Q: The target is a DUF4143 domain-containing protein from Acinetobacter: MKTIEELGILFSSHKYRFYNEKDLQLAIEQMFIANEIPYEREVRLSNKDIIDFTVELDVGKVGVELKIDGARNALLRQINRYLSHDSIKALYVVGTPYWVNNIPIQLNNKFIYRHRILVGVF

The starting antibody Fv, numbered sequentially along its heavy (HC) and light (LC) chains, is: VH: QVQLVQSGAEVKKPGASVKVSCKAFGYWFTKSKIHWVRQAPGQGLEWVGWINPKSGKTNYAQKFQGRVTMTRDTSISTAYMELSRLRSDDTAVYYCARMNYFDDDEDDGDYWGQGTMVTVSS VL: DIQMTQSPSSVSASVGDRVTIACRASQSVDIFANWYQQRPGKAPQLLIYAADSLSSGVPSRFSGSGSGTDFTLTINSLQPEDFATYYCQQIYNTPITFGGGTKLEIK

Here is the predicted structure of the unmutated complex.
């Protein structure tokens, strides 16, 4: 079972090529497959809450949400909904917007992990 | 339409217990946490805790830990809060509330019961 | 625990006035502060969520601002129905906590 820290290393060491959020989702999925990380894609938590991925880690089920655009406050509202589900133990946000590293590290007594992908790197 | 209807006022002696009910209408009861908030006469609002009706999981403010028990009966869409070893400073109006702050569904939103007055006097 | 300190505790104002109520969190709650209105004998009603978003059906004369630790509720052009008690709330982490309240009274 991988740890949160090991997942963070994989996000930071992977080289991404993408033009939209769907391409990023595919790149992340391929990284999970290559590293034998158990995951589910497009996981429905409720009628309105579909998270990009969940992964099984040592701490339990961790959500993974990808962003290439959008507003910080819209993501925060989305995170609040995701972390309200008892099945989600923590959340990992991976994205290109400059504000990704400025979202809170905790909400609803659950940790939020962040990884910013640098734009313009191929 | 969403509505929370609470049981009637109670008068109790110190050392007794009280159990307040909160019946939900107009939405899927297991969709959202039920919060309990109290308000002593002339005072502000104090959060007591929440129950997740789907799982039965609870979270209590430390002040009430060991004296409060929150339960639910999903078959009748009803949440309960029991407070034991009552003291005169437990005299308050007790509210149940559904605090869904994001208006994404027609039945989302912030809804409160009418309140239940609990009077503790010798 | 995150403490919410609200000021002032009361305000006397007239219909048509602009009123501003402040709330300070003991640590950052990011945007996760809300405002409630409570009329005497009634349950609280949500006015503002996520610091600045109006709840459904709330008149546009109400506005919220702030993030982190400092939050403000503003009521432009007070109406007779606005004379009530106002509470800020944080939902960043449990225990959920409220400010001490601001009673808005007619002058």
């Amino acid at each position: 079972m991988k740890t949160i820290e090991e997942l963070g290393i994989l996000f930071s060491s992977h080289k991404y090529r993408f033009y939209n959020e769907k391409d990023l989702q595919l790149a992340i999925e391929q990284m999970f497959i290559a590293n034998e990380i158990p995951y589910e894609r497009e996981v429905r938590l409720s009628n309105k809450d579909i998270i990009d991925f969940t992964v099984e880690l040592d701490v339990g089920k961790v959500g993974v949400e990808l962003k290439i655009d959008g507003a910080r406050n819209a993501l925060l509202r989305q995170i609040n909904r995701y972390l309200s589900h008892d099945s989600i133990k923590a959340l990992y946000v991976v994205g290109t917007p400059y504000w990704v590293n400025n979202i809170p590290i905790q909400l609803n007594n659950k940790f939020i992990y962040r990884h910013r992908i640098l734009v313009g790197v191929f | 339409q969403v509505q929370l209807v609470q049981s009637g006022a109670e008068v109790k002696k110190p050392g007794a217990s009280v159990k307040v009910s909160c019946k939900a209408f107009g939405y899927w009861f297991t969709k959202s946490k039920i919060h309990w908030v109290r308000q002593a006469p002339g005072q502000g609002l104090e959060w007591v805790g929440w129950i997740n009706p789907k799982s039965g999981k609870t979270n209590y403010a430390q002040k009430f830990q060991g004296r409060v028990t929150m339960t639910r009966d999903t078959s009748i869409s009803t949440a309960y809060m029991e407070l034991s070893r009552l003291r005169s400073d437990d005299t308050a109006v007790y509210y149940c509330a559904r605090m869904n702050y994001f208006d994404d569904d027609e039945d989302d939103g912030d809804y409160w019961g009418q309140g239940t007055m609990v009077t503790v006097s010798s | 625990d995150i403490q919410m300190t609200q000021s002032p505790s009361s305000v006397s104002a007239s219909v048509g006035d602009r009123v501003t109520i402040a709330c300070r969190a003991s640590q950052s709650v990011d945007i996760f502060a809300n405002w409630y209105q409570q009329r005497p004998g009634k349950a609280p009603q949500l006015l503002i969520y996520a610091a600045d978003s109006l709840s459904s059906g709330v008149p546009s004369r109400f506005s919220g601002s702030g993030s982190g630790t400092d939050f403000t509720l503003t009521i432009n052009s007070l109406q007779p129905e606005d004379f009530a008690t106002y509470y800020c709330q944080q939902i960043y982490n449990t225990p959920i906590t409220f400010g001490g309240g601001t009673k808005l009274e007619i002058k």

A: Every structure and binding effect here is computed, not measured.

Q: LC Asn93 rests against target Asn109 and hydrogen-bonds to the backbone of Asn108 and Asn109. With histidine in its place, is the predicted binder stronger or weaker?

A: Weaker. No reliable pose emerges, but the bulkier ring may be unable to reproduce those bonds.

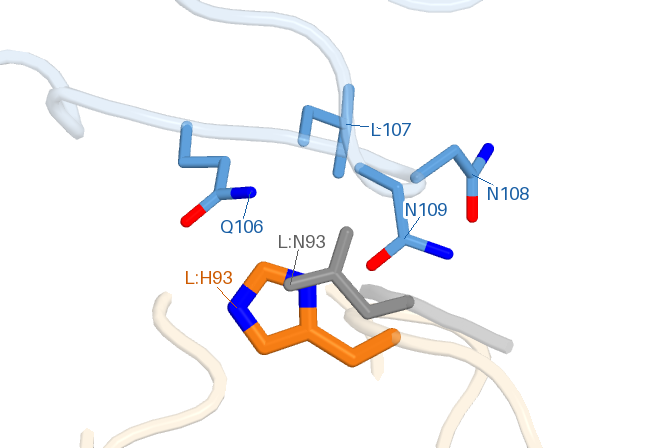
Histidine (orange) in place of LC Asn93 (gray), with target residues Gln106 to Asn109 (blue). In every panel, a dashed line is a polar contact in that particular model; a bond that most other predictions lack is treated as absent in the text.

Q: LC Ser53 only grazes target Arg77. Is a mutant with lysine there expected to bind better or worse?

A: Better, and it becomes the running best. Lysine lies against Arg77 despite their like charges. That arginine also gains contact with LC Ala50 and a salt bridge to HC Asp103, while HC Lys33 pairs with target Asp86. These gains may outweigh HC Phe102 losing touch with target Arg77 and Asn80.

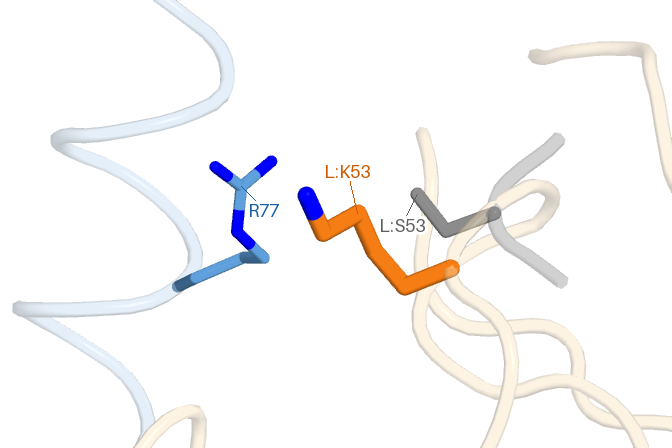
Lysine in place of LC Ser53, with target Arg77.

Q: LC Phe32 touches target Leu76, Asn80 and Leu107. LC Tyr92 touches target Pro104 and Leu107 and shares a backbone hydrogen bond with Asn108. Would tyrosine in place of Phe32 plus valine in place of Tyr92 hold more firmly?

A: No, far less firmly, by prediction. There is no trustworthy pose to explain why, and this mutant cannot separate the two mutations.

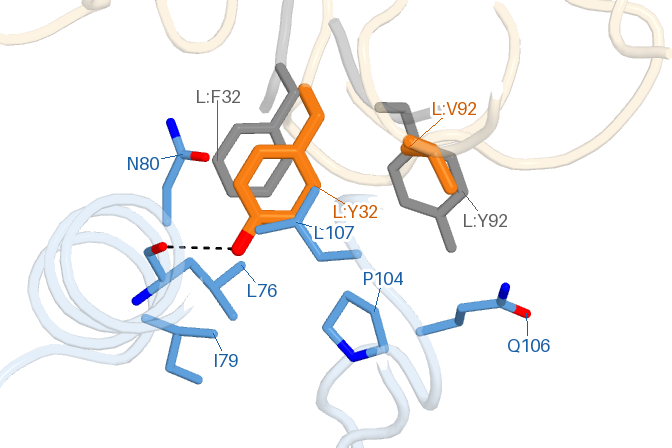
Tyrosine in place of LC Phe32 and valine in place of LC Tyr92, with target Leu76, Asn80, Pro104 and Leu107.

Q: HC Phe102 leans on target Arg81. What does aspartate in its place do to predicted affinity?

A: Raises it, so the mutation is kept. Aspartate still contacts Arg81, and its negative charge probably suits that positive neighbor.

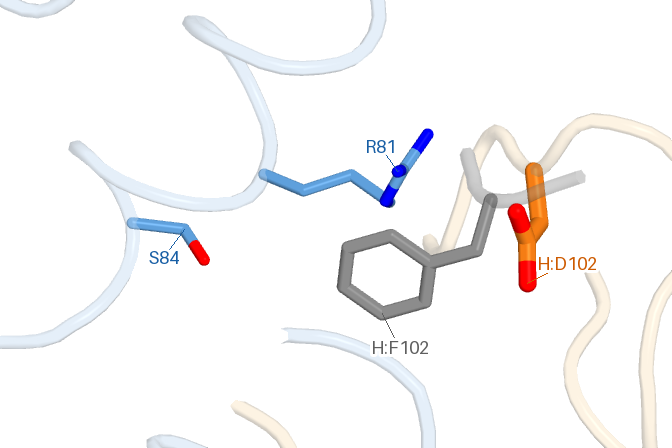
Aspartate in place of HC Phe102, with target Arg81 and Ser84.

Q: Besides its other contacts, LC Tyr92 now hydrogen-bonds to the backbone of target Gln106. Does valine alone in its place make a better binder?

A: No, a worse one in the model. Valine keeps target Leu107 and Asn108 but loses Pro104 and Gln106. HC Lys33 and LC Asn93 also lose bonds to the target backbone, which may contribute.

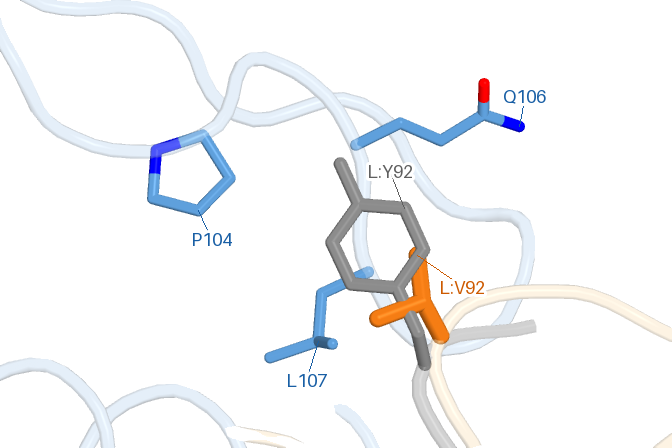
Valine in place of LC Tyr92, with target Pro104, Gln106 and Leu107.

Q: LC Lys53 sits against the similarly charged target Arg77. Is the mutant with aspartate there stronger or weaker than the running best?

A: It is predicted to be weaker. Yet aspartate forms a salt bridge with Arg77, as does LC Asp52, and LC Tyr49 reaches target Arg77 and Asn80. The contacts don't explain the drop.

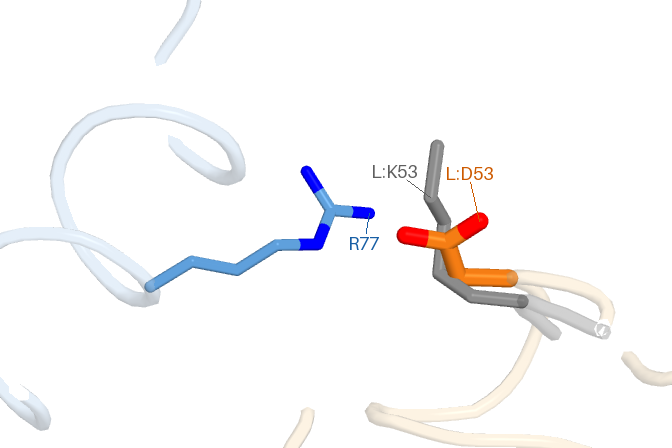
Aspartate in place of LC Lys53, with target Arg77.

Q: Suppose I order serine in place of LC Tyr92, which contacts target Pro104, Gln106, Leu107 and Asn108. Should I expect better or worse binding?

A: Neither; the prediction is about the same, and tyrosine stays. Only the backbone bond to Asn108 survives, suggesting that the ring is dispensable.

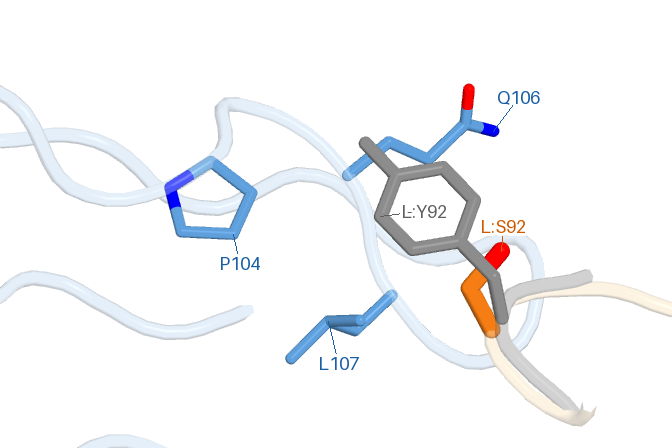
Serine in place of LC Tyr92, with target Pro104, Gln106 and Leu107.

Q: HC Ser55 hydrogen-bonds to target Asp86. Would threonine there tighten the modelled hold?

A: No, it is about as firm, so serine stays. Threonine keeps the bond, probably because it also carries a hydroxyl.

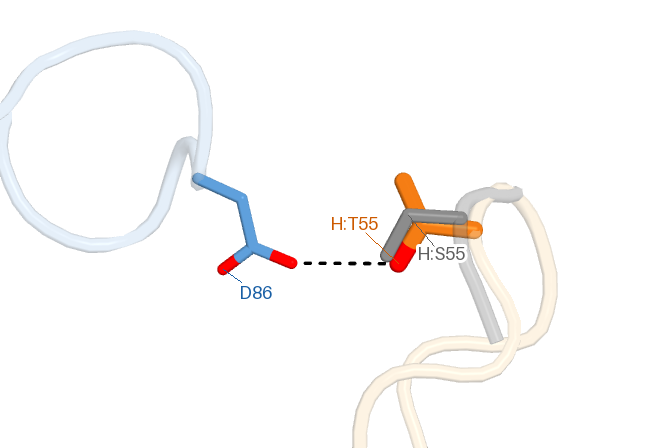
Threonine in place of HC Ser55, with target Asp86.

Q: What does isoleucine in place of LC Tyr92, against the target's Pro104 to Asn108 stretch, do to computed affinity?

A: Raises it, giving a new running best. Isoleucine keeps the Leu107 contact and the Asn108 backbone bond, while LC Lys53 stops resting on target Arg77. It may fit Leu107 more snugly than valine, though their contacts are alike and leave the difference unexplained.

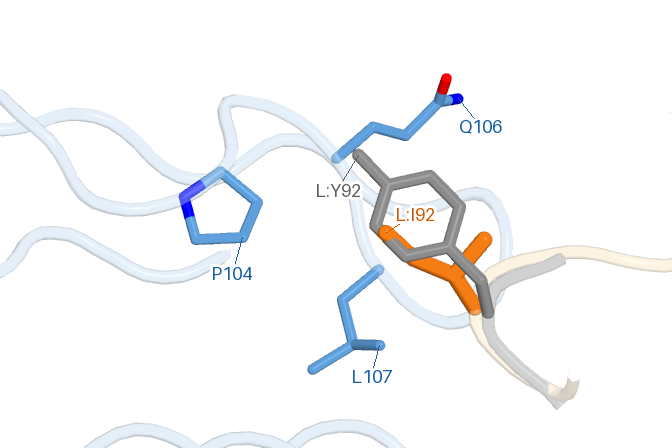
Isoleucine in place of LC Tyr92, with target Pro104, Gln106 and Leu107.

Q: Does histidine in place of LC Ile92, which meets target Leu107 and Asn108, make a better binder?

A: No, a worse one is predicted. Histidine keeps both contacts and bonds to target Gln106's backbone, and LC Lys53 settles against target Arg77 again. These additions don't account for the loss.

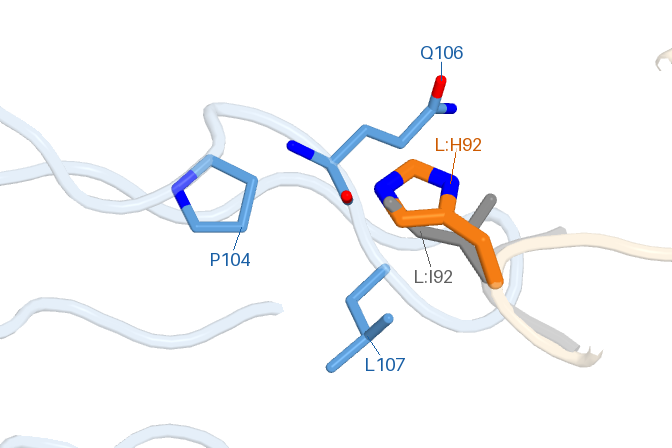
Histidine in place of LC Ile92, with target Pro104, Gln106 and Leu107.

Q: HC Asn52 hydrogen-bonds to target Asp86. Does arginine there give a stronger or weaker predicted binder?

A: A weaker one, although arginine lies against Asp86, forms a salt bridge with it and bonds to target Ser84's backbone. Confining such a long side chain may cost more than those contacts return.

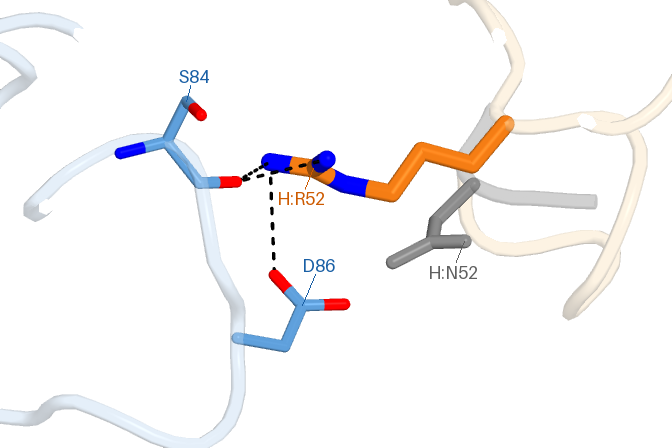
Arginine in place of HC Asn52, with target Ser84 and Asp86.

Q: LC Asn93 bonds to the backbone of target Asn108 and Asn109. Is binding better or worse with proline in its place?

A: Far worse, by prediction. Proline merely brushes Asn109, and LC Ile92 loses its backbone bond to Asn108. Proline cannot donate hydrogen bonds, and its rigid ring probably distorts the loop.

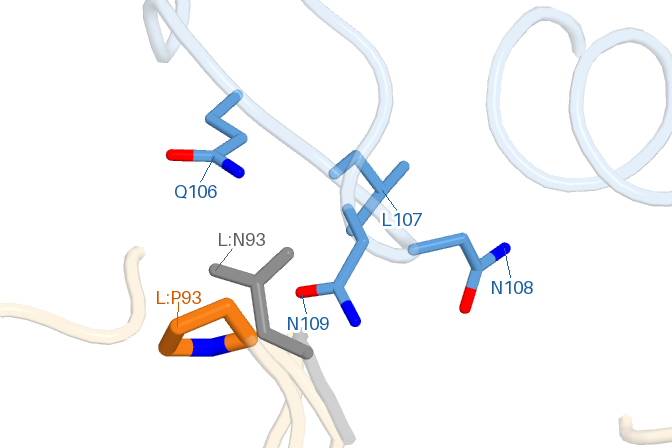
Proline in place of LC Asn93, with target residues Gln106 to Asn109.

Q: HC Asp102 now forms salt bridges with target Lys48 and Arg81, and LC Ile92 meets target Leu107 and Asn108. Would serine in place of Asp102 plus glutamate in place of Ile92 hold more firmly?

A: No, the computed hold is far weaker, with no dependable pose. Removing the acid or putting a charge beside Leu107 could each hurt, but neither mutation is tested alone.

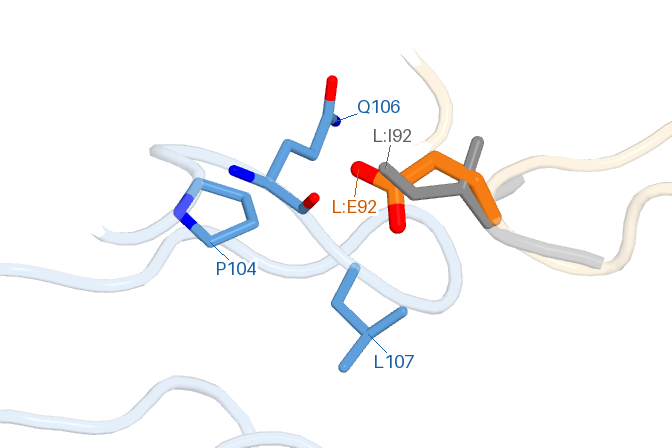
Glutamate in place of LC Ile92, laid onto the earlier design's pose, with target Pro104, Gln106 and Leu107.

Q: HC Trp28 has no lasting target contact, and LC Ile91 skims target Asn80, Leu107 and Asn108. What does threonine in place of both do to predicted affinity?

A: Raises it greatly, and both are kept. Neither threonine touches the target consistently. HC Lys57 now meets target Asp86, near the like charge of target Lys89, and LC Lys53 rests on target Arg77 again. The effect may be indirect, and neither mutation can be credited alone.

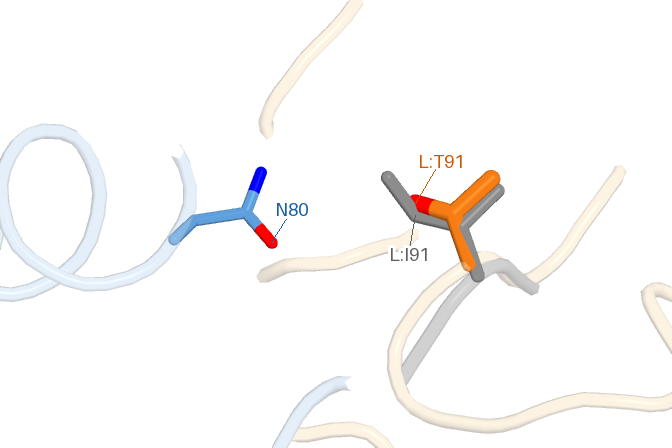
Threonine in place of LC Ile91, with target Asn80.

Q: Which design is best overall?

A: That last mutant, predicted to bind far better than the start. It carries HC Thr28 and Asp102 with LC Lys53, Thr91 and Ile92: VH: QVQLVQSGAEVKKPGASVKVSCKAFGYTFTKSKIHWVRQAPGQGLEWVGWINPKSGKTNYAQKFQGRVTMTRDTSISTAYMELSRLRSDDTAVYYCARMNYDDDDEDDGDYWGQGTMVTVSS VL: DIQMTQSPSSVSASVGDRVTIACRASQSVDIFANWYQQRPGKAPQLLIYAADKLSSGVPSRFSGSGSGTDFTLTINSLQPEDFATYYCQQTINTPITFGGGTKLEIK

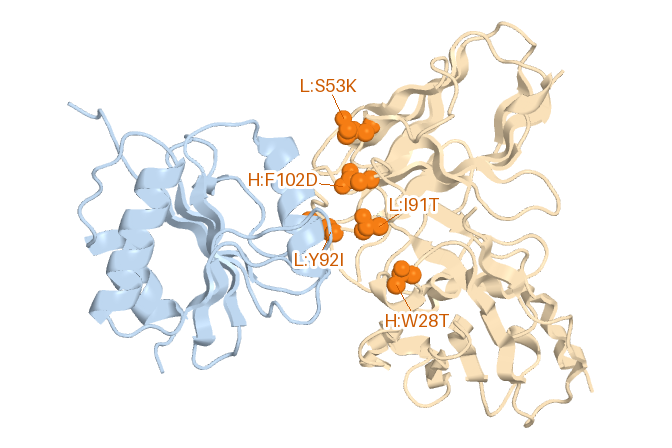
The final complex, with the target pale blue, the binder pale orange and side chains changed from the start as orange spheres.

Q: What does this target want from a binder?

A: Along the target's Leu107 to Asn109 loop, the predictions favor hydrophobic LC Ile92 and hydrogen bonding from LC Asn93 and Thr94. On the helical face, they favor acidic HC Asp102 beside target Arg81 and lysine at LC 53 beside target Arg77. The best design also retains LC Asp30 against target Arg72, nonpolar LC Ile31 and Phe32 against target Leu76, and HC Lys33 with small, polar Asn52 and Ser55 around target Asp86. Threonines at HC 28 and LC 91 are favored as a pair.

The predictions disfavor histidine or proline at LC 93 and valine or histidine at LC 92. They also disfavor aspartate at LC 53 and arginine at HC 52, even though each adds a salt bridge.